The target is a two-component system response regulator from Actinomycetes: MLSPAVATRLMGQVRAPAREELSQREIEVLTLVARGGTNEDAAAKLFISEATVKTHLLHAYAKRGVNDRAAAVALALRRGLIELD

The starting antibody Fv, numbered sequentially along its heavy chain (HC) and along its light chain (LC), is: VH: EVQLLESGGGLVQPGGSLRLSCAASGISLSSSSLMYWVRQAPGKGLEWIGSIESDELGNTYYADSAKGRFTISRDNSKNTLYLQMNSLRAEDTAVYYCARLYRSGDEIHALWGQGTLVTVSS VL: DIQMTQSPSSLSASVGDRVTITCQASESVSRNFLAWYQQKPGKAPKLLIYRASNLQSGVPSRFSGSGSGTDFTLTISSLQPEDFATYYCQQLDRGDEVIITFGGGTKVEIK

In silico complex, binder last:
Amino acid sequence: MLSPAVATRLMGQVRAPAREELSQREIEVLTLVARGGTNEDAAAKLFISEATVKTHLLHAYAKRGVNDRAAAVALALRRGLIELD
Amino acid sequence: EVQLLESGGGLVQPGGSLRLSCAASGISLSSSSLMYWVRQAPGKGLEWIGSIESDELGNTYYADSAKGRFTISRDNSKNTLYLQMNSLRAEDTAVYYCARLYRSGDEIHALWGQGTLVTVSS
Amino acid sequence: DIQMTQSPSSLSASVGDRVTITCQASESVSRNFLAWYQQKPGKAPKLLIYRASNLQSGVPSRFSGSGSGTDFTLTISSLQPEDFATYYCQQLDRGDEVIITFGGGTKVEIK
């Protein structure tokens, strides 16, 4: 979703805190995305706006030190933070 | 039993203020859902007033009729949703409902309170 | 903002009649966010149909919903005396903001 250039700019604009644990909502959003869901699908299931979904994704990227959707999902799966099956 | 109960309605003069409360029981307002206020003027239809998301960001959204005058908030420790209404006008006279839209399994559910009457009159 | 135009505003029908109520959106809306409510005098609205066509548990099977895009329909296949009520469609827009819009309502009177 985000290009490497865009993700690099986001990391530069946000002073990243110490790597925090993902919030419950961030885990839920990442899990839905990892299963192939769109932002619209996540918004529908979680009763939030698509804009709010994007915010949770950006917070998750910052917390994990990654700069795109695929990297965030891969890291979360590798670390056992989310599961597909 | 899962319930929403509105309170705080009453008679108020134009230009006045009221705060409505919506107490939840049997459910947690911090759980994934959409909470919102709807009003209904006597003999009229339903009008959405505003919504608040239940996640940690707590974003709020308002109808044009409410922007700048009404504020939605919640206090998760009291399991209560609020509607602060300022600069009230005669056209704000209505029964005010709080409502919760949520998912249980694959089903969508809507829970509504009984409503509280606000009358704005000289 | 999306506007929902509901037709008719009122109707009278006999027990056993098929009743059709329509709701037209000013722009395309997702079936996933289209609902129908019933409201009886002095009561809060009750959810009948969610996701345009899914019948809520405990709602009689004579109620059904259909439609997509801008046009949606609530049908009561065989009107019963307890169906005297006002019916509302509702859409939920979740793009940049969470905005809820109700139709103007349809009052169903039984002859």
């Amino acid at each position: 979703m985000l290009s490497p250039a865009v993700a690099t700019r986001l990391m530069g604009q946000v002073r990243a805190p110490a790597r925090e644990e993902l919030s419950q909502r961030e885990i839920e959003v990442l899990t839905l995305v990892a299963r192939g869901g769109t932002n619209e699908d996540a918004a529908a299931k979680l009763f939030i706006s698509e804009a709010t979904v994007k915010t949770h994704l950006l917070h998750a990227y910052a917390k994990r030190g990654v700069n795109d959707r695929a990297a965030a999902v891969a890291l979360a799966l590798r670390r056992g933070l989310i599961e597909l099956d | 039993e899962v319930q929403l109960l509105e309170s705080g309605g009453g008679l108020v003069q134009p230009g006045g203020s009221l705060r409505l409360s919506c107490a939840a029981s049997g459910i947690s307002l911090s759980s994934s859902s959409l909470m919102y206020w709807v009003r209904q003027a006597p003999g009229k239809g339903l009008e959405w007033i505003g919504s608040i998301e239940s996640d940690e960001l707590g974003n709020t959204y308002y109808a044009d009729s409410a922007k700048g005058r009404f504020t939605i908030s919640r206090d998760n420790s009291k399991n209560t949703l609020y509607l602060q209404m300022n600069s009230l006008r005669a056209e704000d006279t209505a029964v005010y409902y709080c409502a919760r839209l949520y998912r249980s399994g694959d089903e969508i559910h809507a829970l509504w309170g009984q409503g509280t009457l606000v009358t704005v009159s000289s | 903002d999306i506007q929902m135009t509901q037709s008719p505003s009122s109707l009278s029908a006999s027990v056993g009649d098929r009743v059709t109520i329509t709701c037209q959106a000013s722009e395309s809306v997702s079936r996933n966010f289209l609902a129908w409510y019933q409201q009886k005098p002095g009561k809060a609205p009750k959810l009948l149909i969610y996701r345009a066509s899914n019948l809520q548990s405990g709602v009689p099977s004579r109620f059904s919903g259909s439609g997509s895009g801008t046009d949606f329909t609530l049908t009561i296949s065989s009107l019963q005396p307890e169906d005297f009520a006002t019916y509302y469609c509702q859409q939920l827009d979740r793009g940049d903001e969470v905005i809820i819009t109700f139709g103007g309502g349809t009052k169903v009177e039984i002859k």

All structures and binding effects described here are predicted by computation, and none has been measured in a laboratory.

Round 1 changes HC serine 33 to arginine and HC leucine 101 to methionine, and predicted binding is about the same. Met101 rests against target Phe47 as the leucine does, while Arg33 only grazes target Leu46 and Phe47. Nearby, HC Ser32 loses its hydrogen bond to the backbone of target Leu46. The starting design remains the baseline, the best design so far, on which each round is built and against which it is judged.

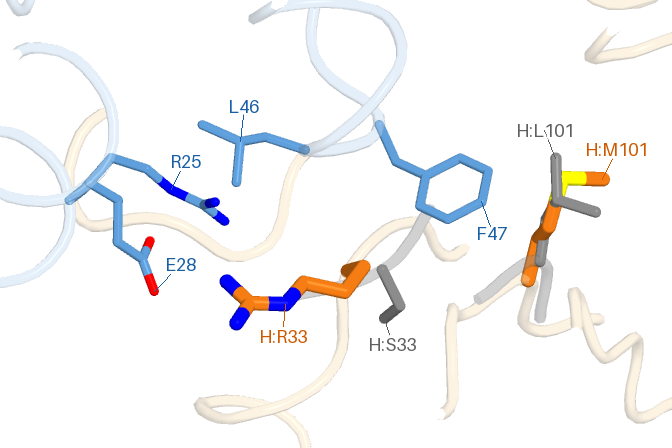
HC serine 33 to arginine and leucine 101 to methionine, with old side chains in gray, new ones in orange, and target Arg25, Glu28, Leu46 and Phe47 in blue. Here and below, any dashes link polar atoms that lie close in one sampled model; some don't hold up in repeat predictions, and the text doesn't count them.

Round 2 changes HC glutamate 56 to leucine. Predicted affinity falls, and the substitution is dropped. The glutamate sits near the like charge of target Glu26, but it also hydrogen-bonds to target Ser23. Leucine removes the charge and cannot make that bond, so this spot may prefer a polar side chain, although the variant cannot be placed reliably on the target.

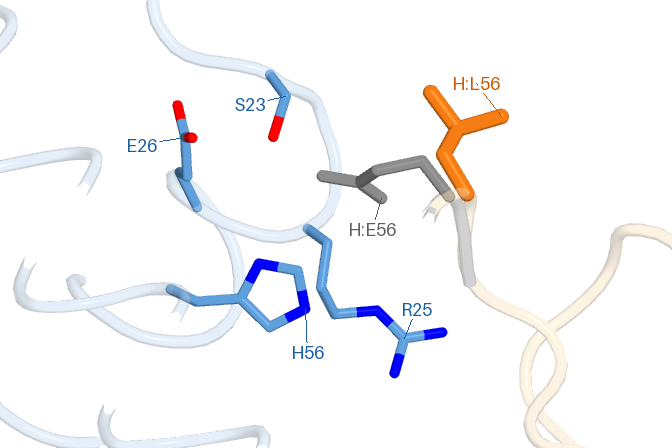
HC glutamate 56 to leucine, with target Ser23, Arg25, Glu26 and His56.

In round 3, LC glycine 95 to histidine leaves predicted affinity essentially unchanged. Both residues form backbone-to-backbone hydrogen bonds with target Glu50 and Ala51. These bonds need no side chain, which probably explains the tolerance. The baseline keeps glycine.

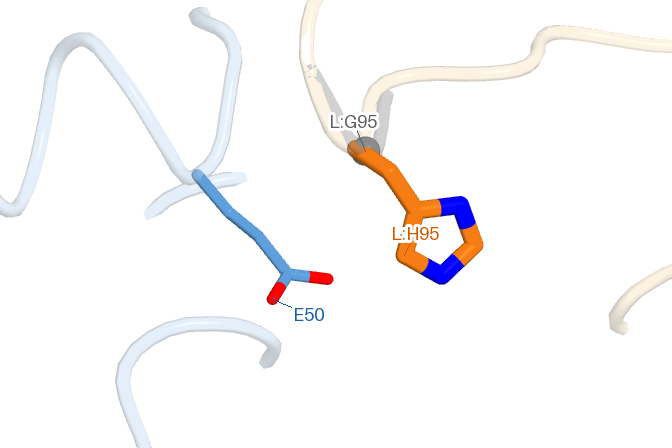
LC glycine 95 to histidine, beside target Glu50.

Round 4 pairs HC leucine 57 to asparagine with HC leucine 101 to tryptophan, and predicted binding is weaker. In the baseline, Leu57 lies against target Thr55 and His56, and Leu101 against target Phe47. The variant yields no trustworthy bound structure. Lost hydrophobic contact at position 57 or crowding at 101 could each be responsible, and both leucines stay.

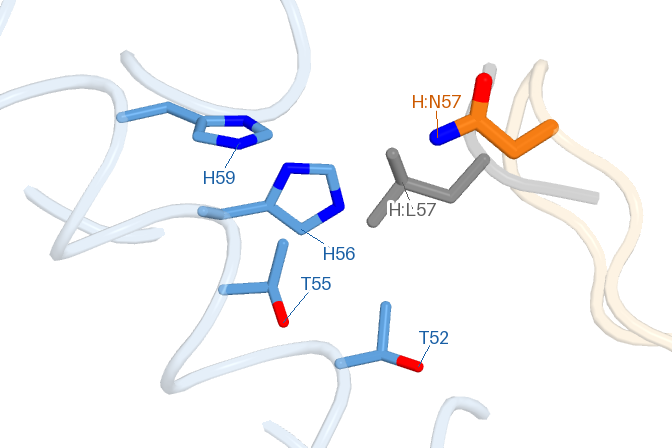
HC leucine 57 to asparagine, with target Thr52, Thr55, His56 and His59.

Round 5 combines HC glutamate 56 to histidine with LC valine 98 to leucine. Predicted affinity holds steady. The histidine gives up the hydrogen bond to target Ser23 and only brushes that residue and target His56. LC Leu98 keeps the valine's contact with target Ser49 and extends to Ile48. A small loss and a small gain may cancel, or both substitutions may be neutral. Neither is kept.

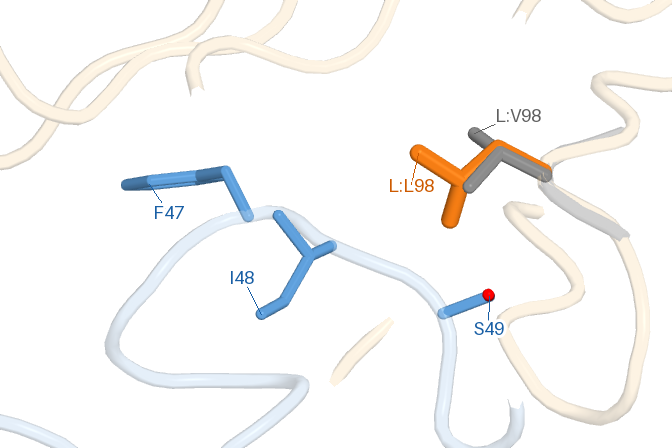
LC valine 98 to leucine, with target Phe47, Ile48 and Ser49.

Round 6, HC serine 33 to asparagine, makes no appreciable difference to predicted binding. Either side chain merely skims target Phe47, suggesting that this position contributes little. The baseline is unchanged.

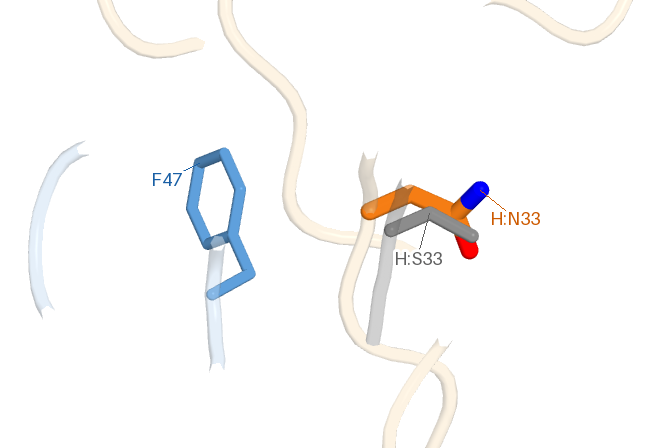
HC serine 33 to asparagine, near target Phe47.

Round 7 changes HC glutamate 53 to asparagine, and predicted affinity falls sharply. This glutamate, in the second HC binding loop, fits against target Ile48 and Thr52 and hydrogen-bonds to Thr52 and the Ser49 backbone. Asparagine is shorter and uncharged, so it plausibly cannot sustain that network, though its own contacts cannot be modelled with confidence. Glutamate stays.

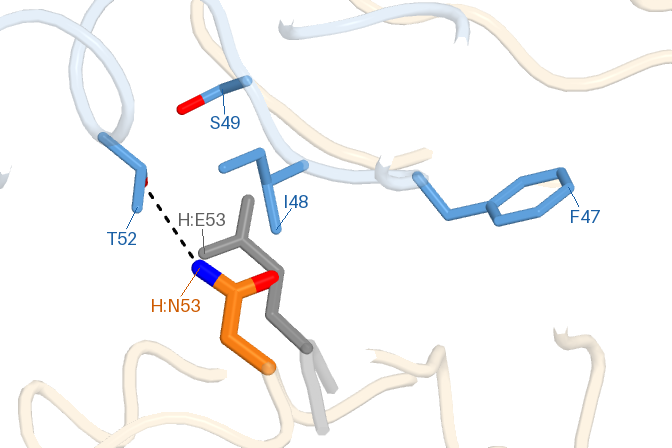
HC glutamate 53 to asparagine, with target Phe47, Ile48, Ser49 and Thr52.

In round 8, HC aspartate 55 to asparagine and HC leucine 57 to glutamine together give weaker predicted binding. Asp55 lies against target Arg25, forms a salt bridge with it and hydrogen-bonds to target His56, while Leu57 covers target Thr55 and His56. The variant's placement is uncertain, and the cost could come from the missing charge, the more polar residue at 57, or both. The pair is discarded.

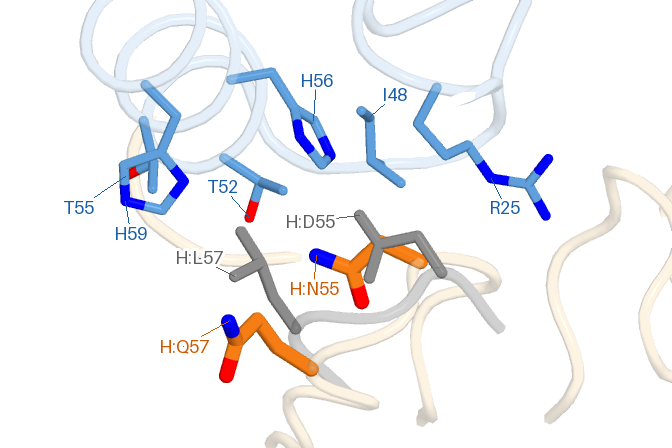
HC aspartate 55 to asparagine and leucine 57 to glutamine, with target Arg25, Ile48, Thr52, Thr55, His56 and His59.

Round 9 changes HC arginine 103 to serine and LC arginine 94 to lysine, with little effect on predicted affinity. Ser103 still contacts target Phe47. Lys94 preserves the hydrogen bonds to the backbone of target Ala43, Ala44 and Glu50 and the contact with Phe47, while its packing shifts from Ala44 to Ala43. One long, basic side chain appears to stand in for the other. The baseline retains both arginines.

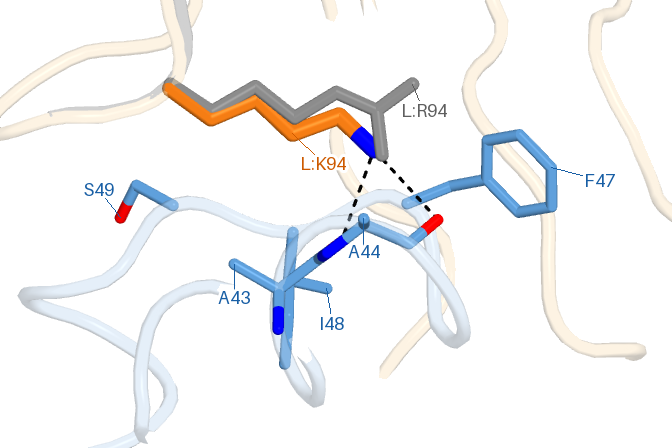
LC arginine 94 to lysine, with target Ala43, Ala44, Phe47, Ile48 and Ser49.

Round 10 changes LC serine 30 to tryptophan, and predicted binding is stronger. The serine hardly reaches target Glu40, whereas the tryptophan spreads across target Glu40, Ala43, Ala44 and Glu50 and hydrogen-bonds to Glu50. The indole seems to suit this patch because it offers both a broad face for the small alanines and a hydrogen-bond donor. Elsewhere, HC Ser30 gains a backbone hydrogen bond to target Arg25, HC Glu56 settles against the same arginine, and HC Arg103 bonds to the backbone of target Ala44. This design becomes the baseline.

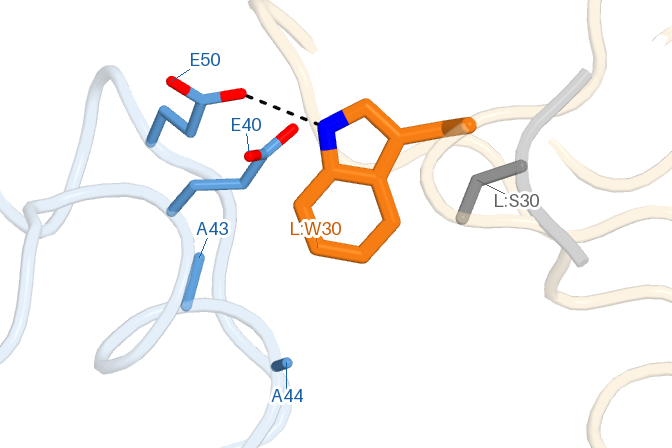
LC serine 30 to tryptophan, with the old binder overlaid on the new pose beside target Glu40, Ala43, Ala44 and Glu50.

With HC tyrosine 102 to phenylalanine in round 11, predicted affinity stays level. Both rings make only glancing contact with target Phe47, so the hydroxyl apparently adds little at the interface. The substitution is not carried forward.

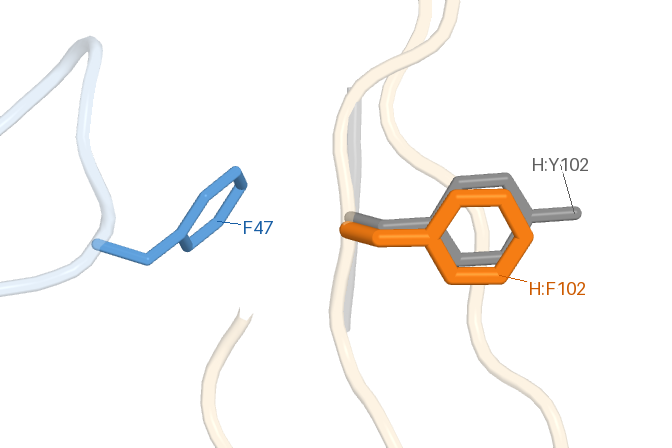
HC tyrosine 102 to phenylalanine, near target Phe47.

Round 12 changes HC leucine 34 to glutamine, and predicted binding is much as before. In this baseline the leucine is at the margin of target Phe47, and glutamine makes fuller contact. However, LC Arg94 loses its packing against target Ala44, as does LC Val98 against target Ser49, which may offset the gain. Leucine stays.

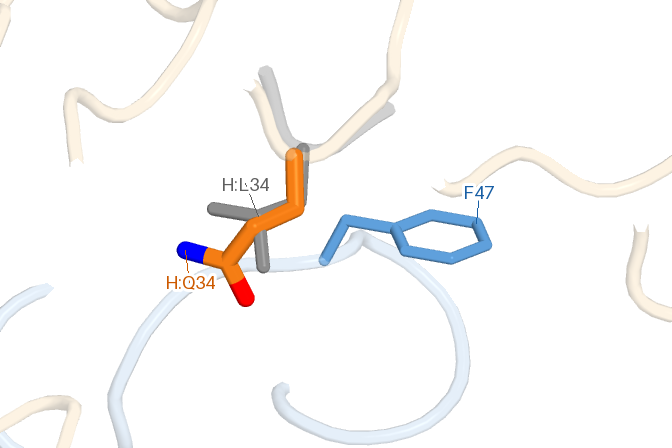
HC leucine 34 to glutamine, beside target Phe47.

Round 13, LC arginine 31 to tyrosine, produces no clear shift in predicted affinity. The arginine lies along target Glu40, bonds to its backbone and forms a salt bridge with target Asp41. Tyrosine instead covers target Glu40, Asp41 and Ala44 and hydrogen-bonds to Asp41, while LC Val98 loses its packing against target Ser49. This looks like an even trade of charge pairing for surface contact, and the baseline stands.

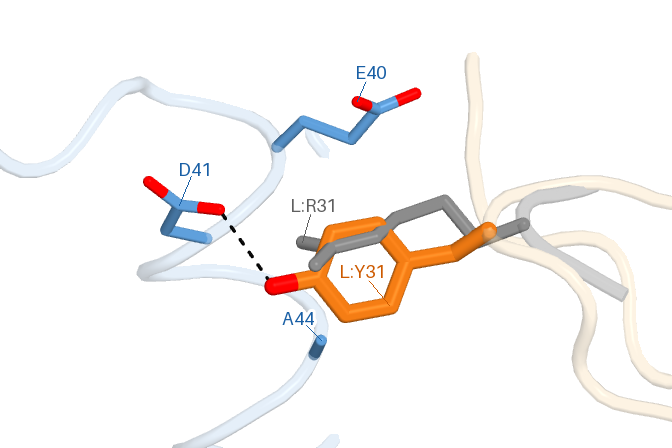
LC arginine 31 to tyrosine, with target Glu40, Asp41 and Ala44.

Round 14 pairs HC serine 32 to proline with HC isoleucine 108 to glutamate. Predicted affinity rises. In this baseline Ser32 only brushes target Arg25, Glu28, Leu46 and Phe47, while proline sits firmly against Arg25 and Leu46. Ile108 contacts target Phe47, but Glu108 finds no consistent partner, and LC Arg94 also loses its packing against Phe47. The contacts point toward the proline, whose ring may also stiffen the loop, but neither substitution is tested alone, so the gain belongs to the pair. Both enter the baseline.

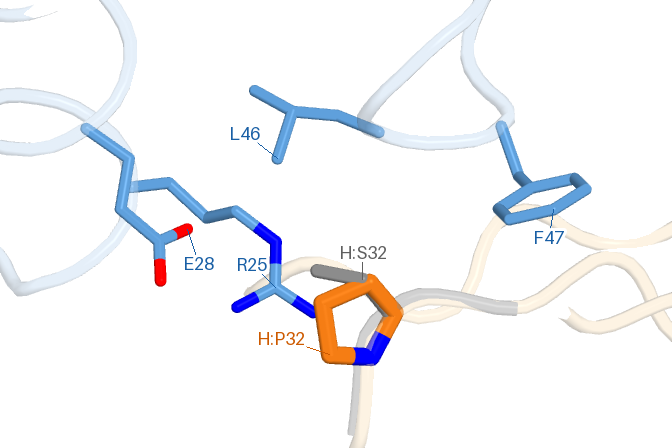
HC serine 32 to proline, with target Arg25, Glu28, Leu46 and Phe47.

Round 15 changes HC tyrosine 102 to aspartate, and predicted binding is comparable to the baseline. Aspartate, like tyrosine, stays on the fringe of target Phe47, although LC Arg94 regains its contact with that ring. Tolerance of both phenylalanine and aspartate suggests that the target asks little of this position. Tyrosine is retained.

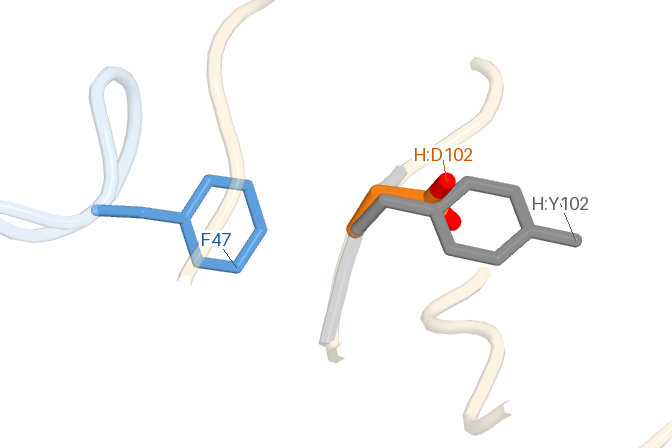
HC tyrosine 102 to aspartate, near target Phe47.

In round 16, LC arginine 94 to leucine makes predicted binding stronger. The arginine contacts target Ala44 and Ile48 and hydrogen-bonds to the Ala44 backbone. Leucine gives up that bond, nestles among target Ala43, Phe47 and Ile48, and keeps the main-chain bond to target Glu50. A compact hydrophobic side chain probably suits this nonpolar patch better than arginine or lysine, which both bring a charge to it. HC Glu53 also gains a hydrogen bond to target Ser49, and HC Glu108 now rests against target Phe47. The leucine joins the baseline.

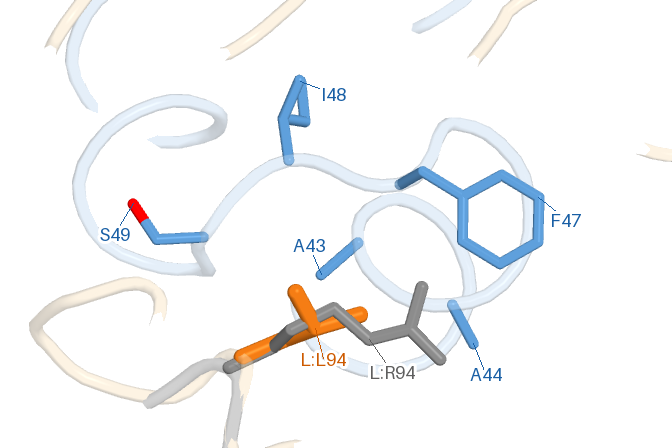
LC arginine 94 to leucine, with target Ala43, Ala44, Phe47, Ile48 and Ser49.

Round 17 combines HC serine 33 to glycine with HC glutamate 53 to arginine, and predicted binding is far weaker. No dependable bound arrangement emerges. Ser33 only grazes target Leu46 and Phe47, whereas Glu53 hydrogen-bonds to target Ser49 and Thr52. Given round 7, replacing that acceptor with a bulky, positive donor is the likelier cause, though added flexibility from glycine cannot be excluded. Neither substitution is kept.

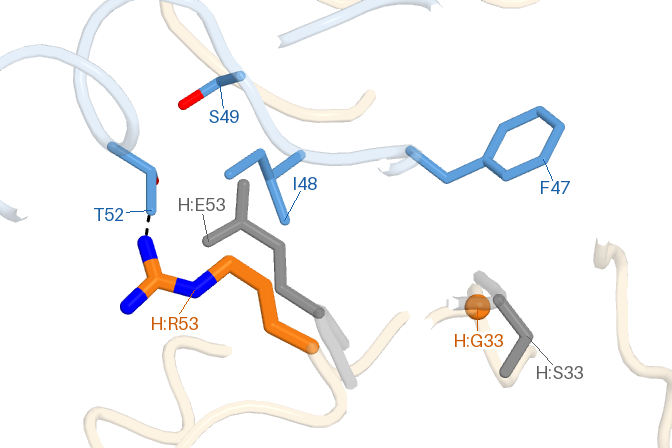
HC glutamate 53 to arginine and serine 33 to glycine, with target Phe47, Ile48, Ser49 and Thr52.

The best design overall is the baseline from round 16, carrying HC serine 32 to proline, HC isoleucine 108 to glutamate, LC serine 30 to tryptophan and LC arginine 94 to leucine. Its predicted binding is far stronger than that of the starting design, and its interface is modelled with moderate confidence.

Its sequence is: VH: EVQLLESGGGLVQPGGSLRLSCAASGISLSSPSLMYWVRQAPGKGLEWIGSIESDELGNTYYADSAKGRFTISRDNSKNTLYLQMNSLRAEDTAVYYCARLYRSGDEEHALWGQGTLVTVSS VL: DIQMTQSPSSLSASVGDRVTITCQASESVWRNFLAWYQQKPGKAPKLLIYRASNLQSGVPSRFSGSGSGTDFTLTISSLQPEDFATYYCQQLDLGDEVIITFGGGTKVEIK

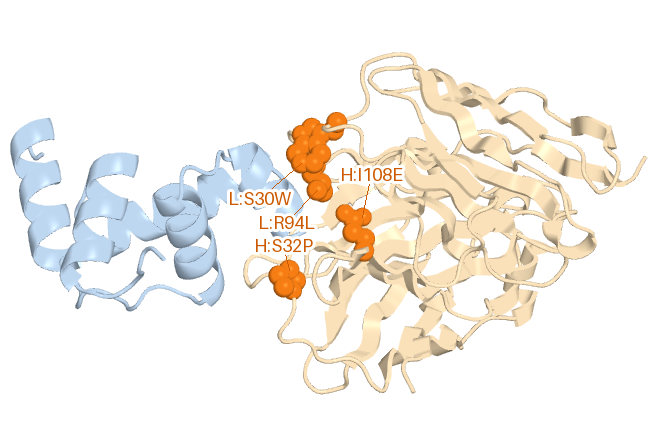
The whole final complex, with the target in pale blue, the binder in pale orange and the side chains that differ from the start as orange spheres.

Against this target, the predictions favor preserving the largely polar second HC loop. HC Glu53, bonded to target Ser49 and Thr52, appears the most sensitive position. Beside it, the favored design keeps HC Asp55 against target Arg25 and His56, a polar residue at HC 56 near target Ser23, and hydrophobic HC Leu57 over target Thr55 and His56. The evidence for positions 55 and 57 comes only from paired substitutions.

Around that loop, the predictions favor fuller nonpolar contact: tryptophan at LC 30 across target Glu40, Ala43, Ala44 and Glu50, and leucine at LC 94 against target Ala43, Phe47 and Ile48. HC Pro32, against target Arg25 and Leu46, is favored in combination with HC Glu108. The main chain of LC 94 and 95 should stay paired with target Glu50 and Ala51, and a medium-sized hydrophobic residue at HC 101 appears to suit target Phe47. LC 31 can meet target Glu40 and Asp41 with either arginine or tyrosine, and the substitutions tried at HC 33, 34 and 102 offer no predicted gain.

The predictions argue most strongly against replacing HC Glu53, and also against leucine at HC 56. They likewise disfavor a polar amide at HC 57 combined with either tryptophan at HC 101 or loss of the negative charge at HC 55.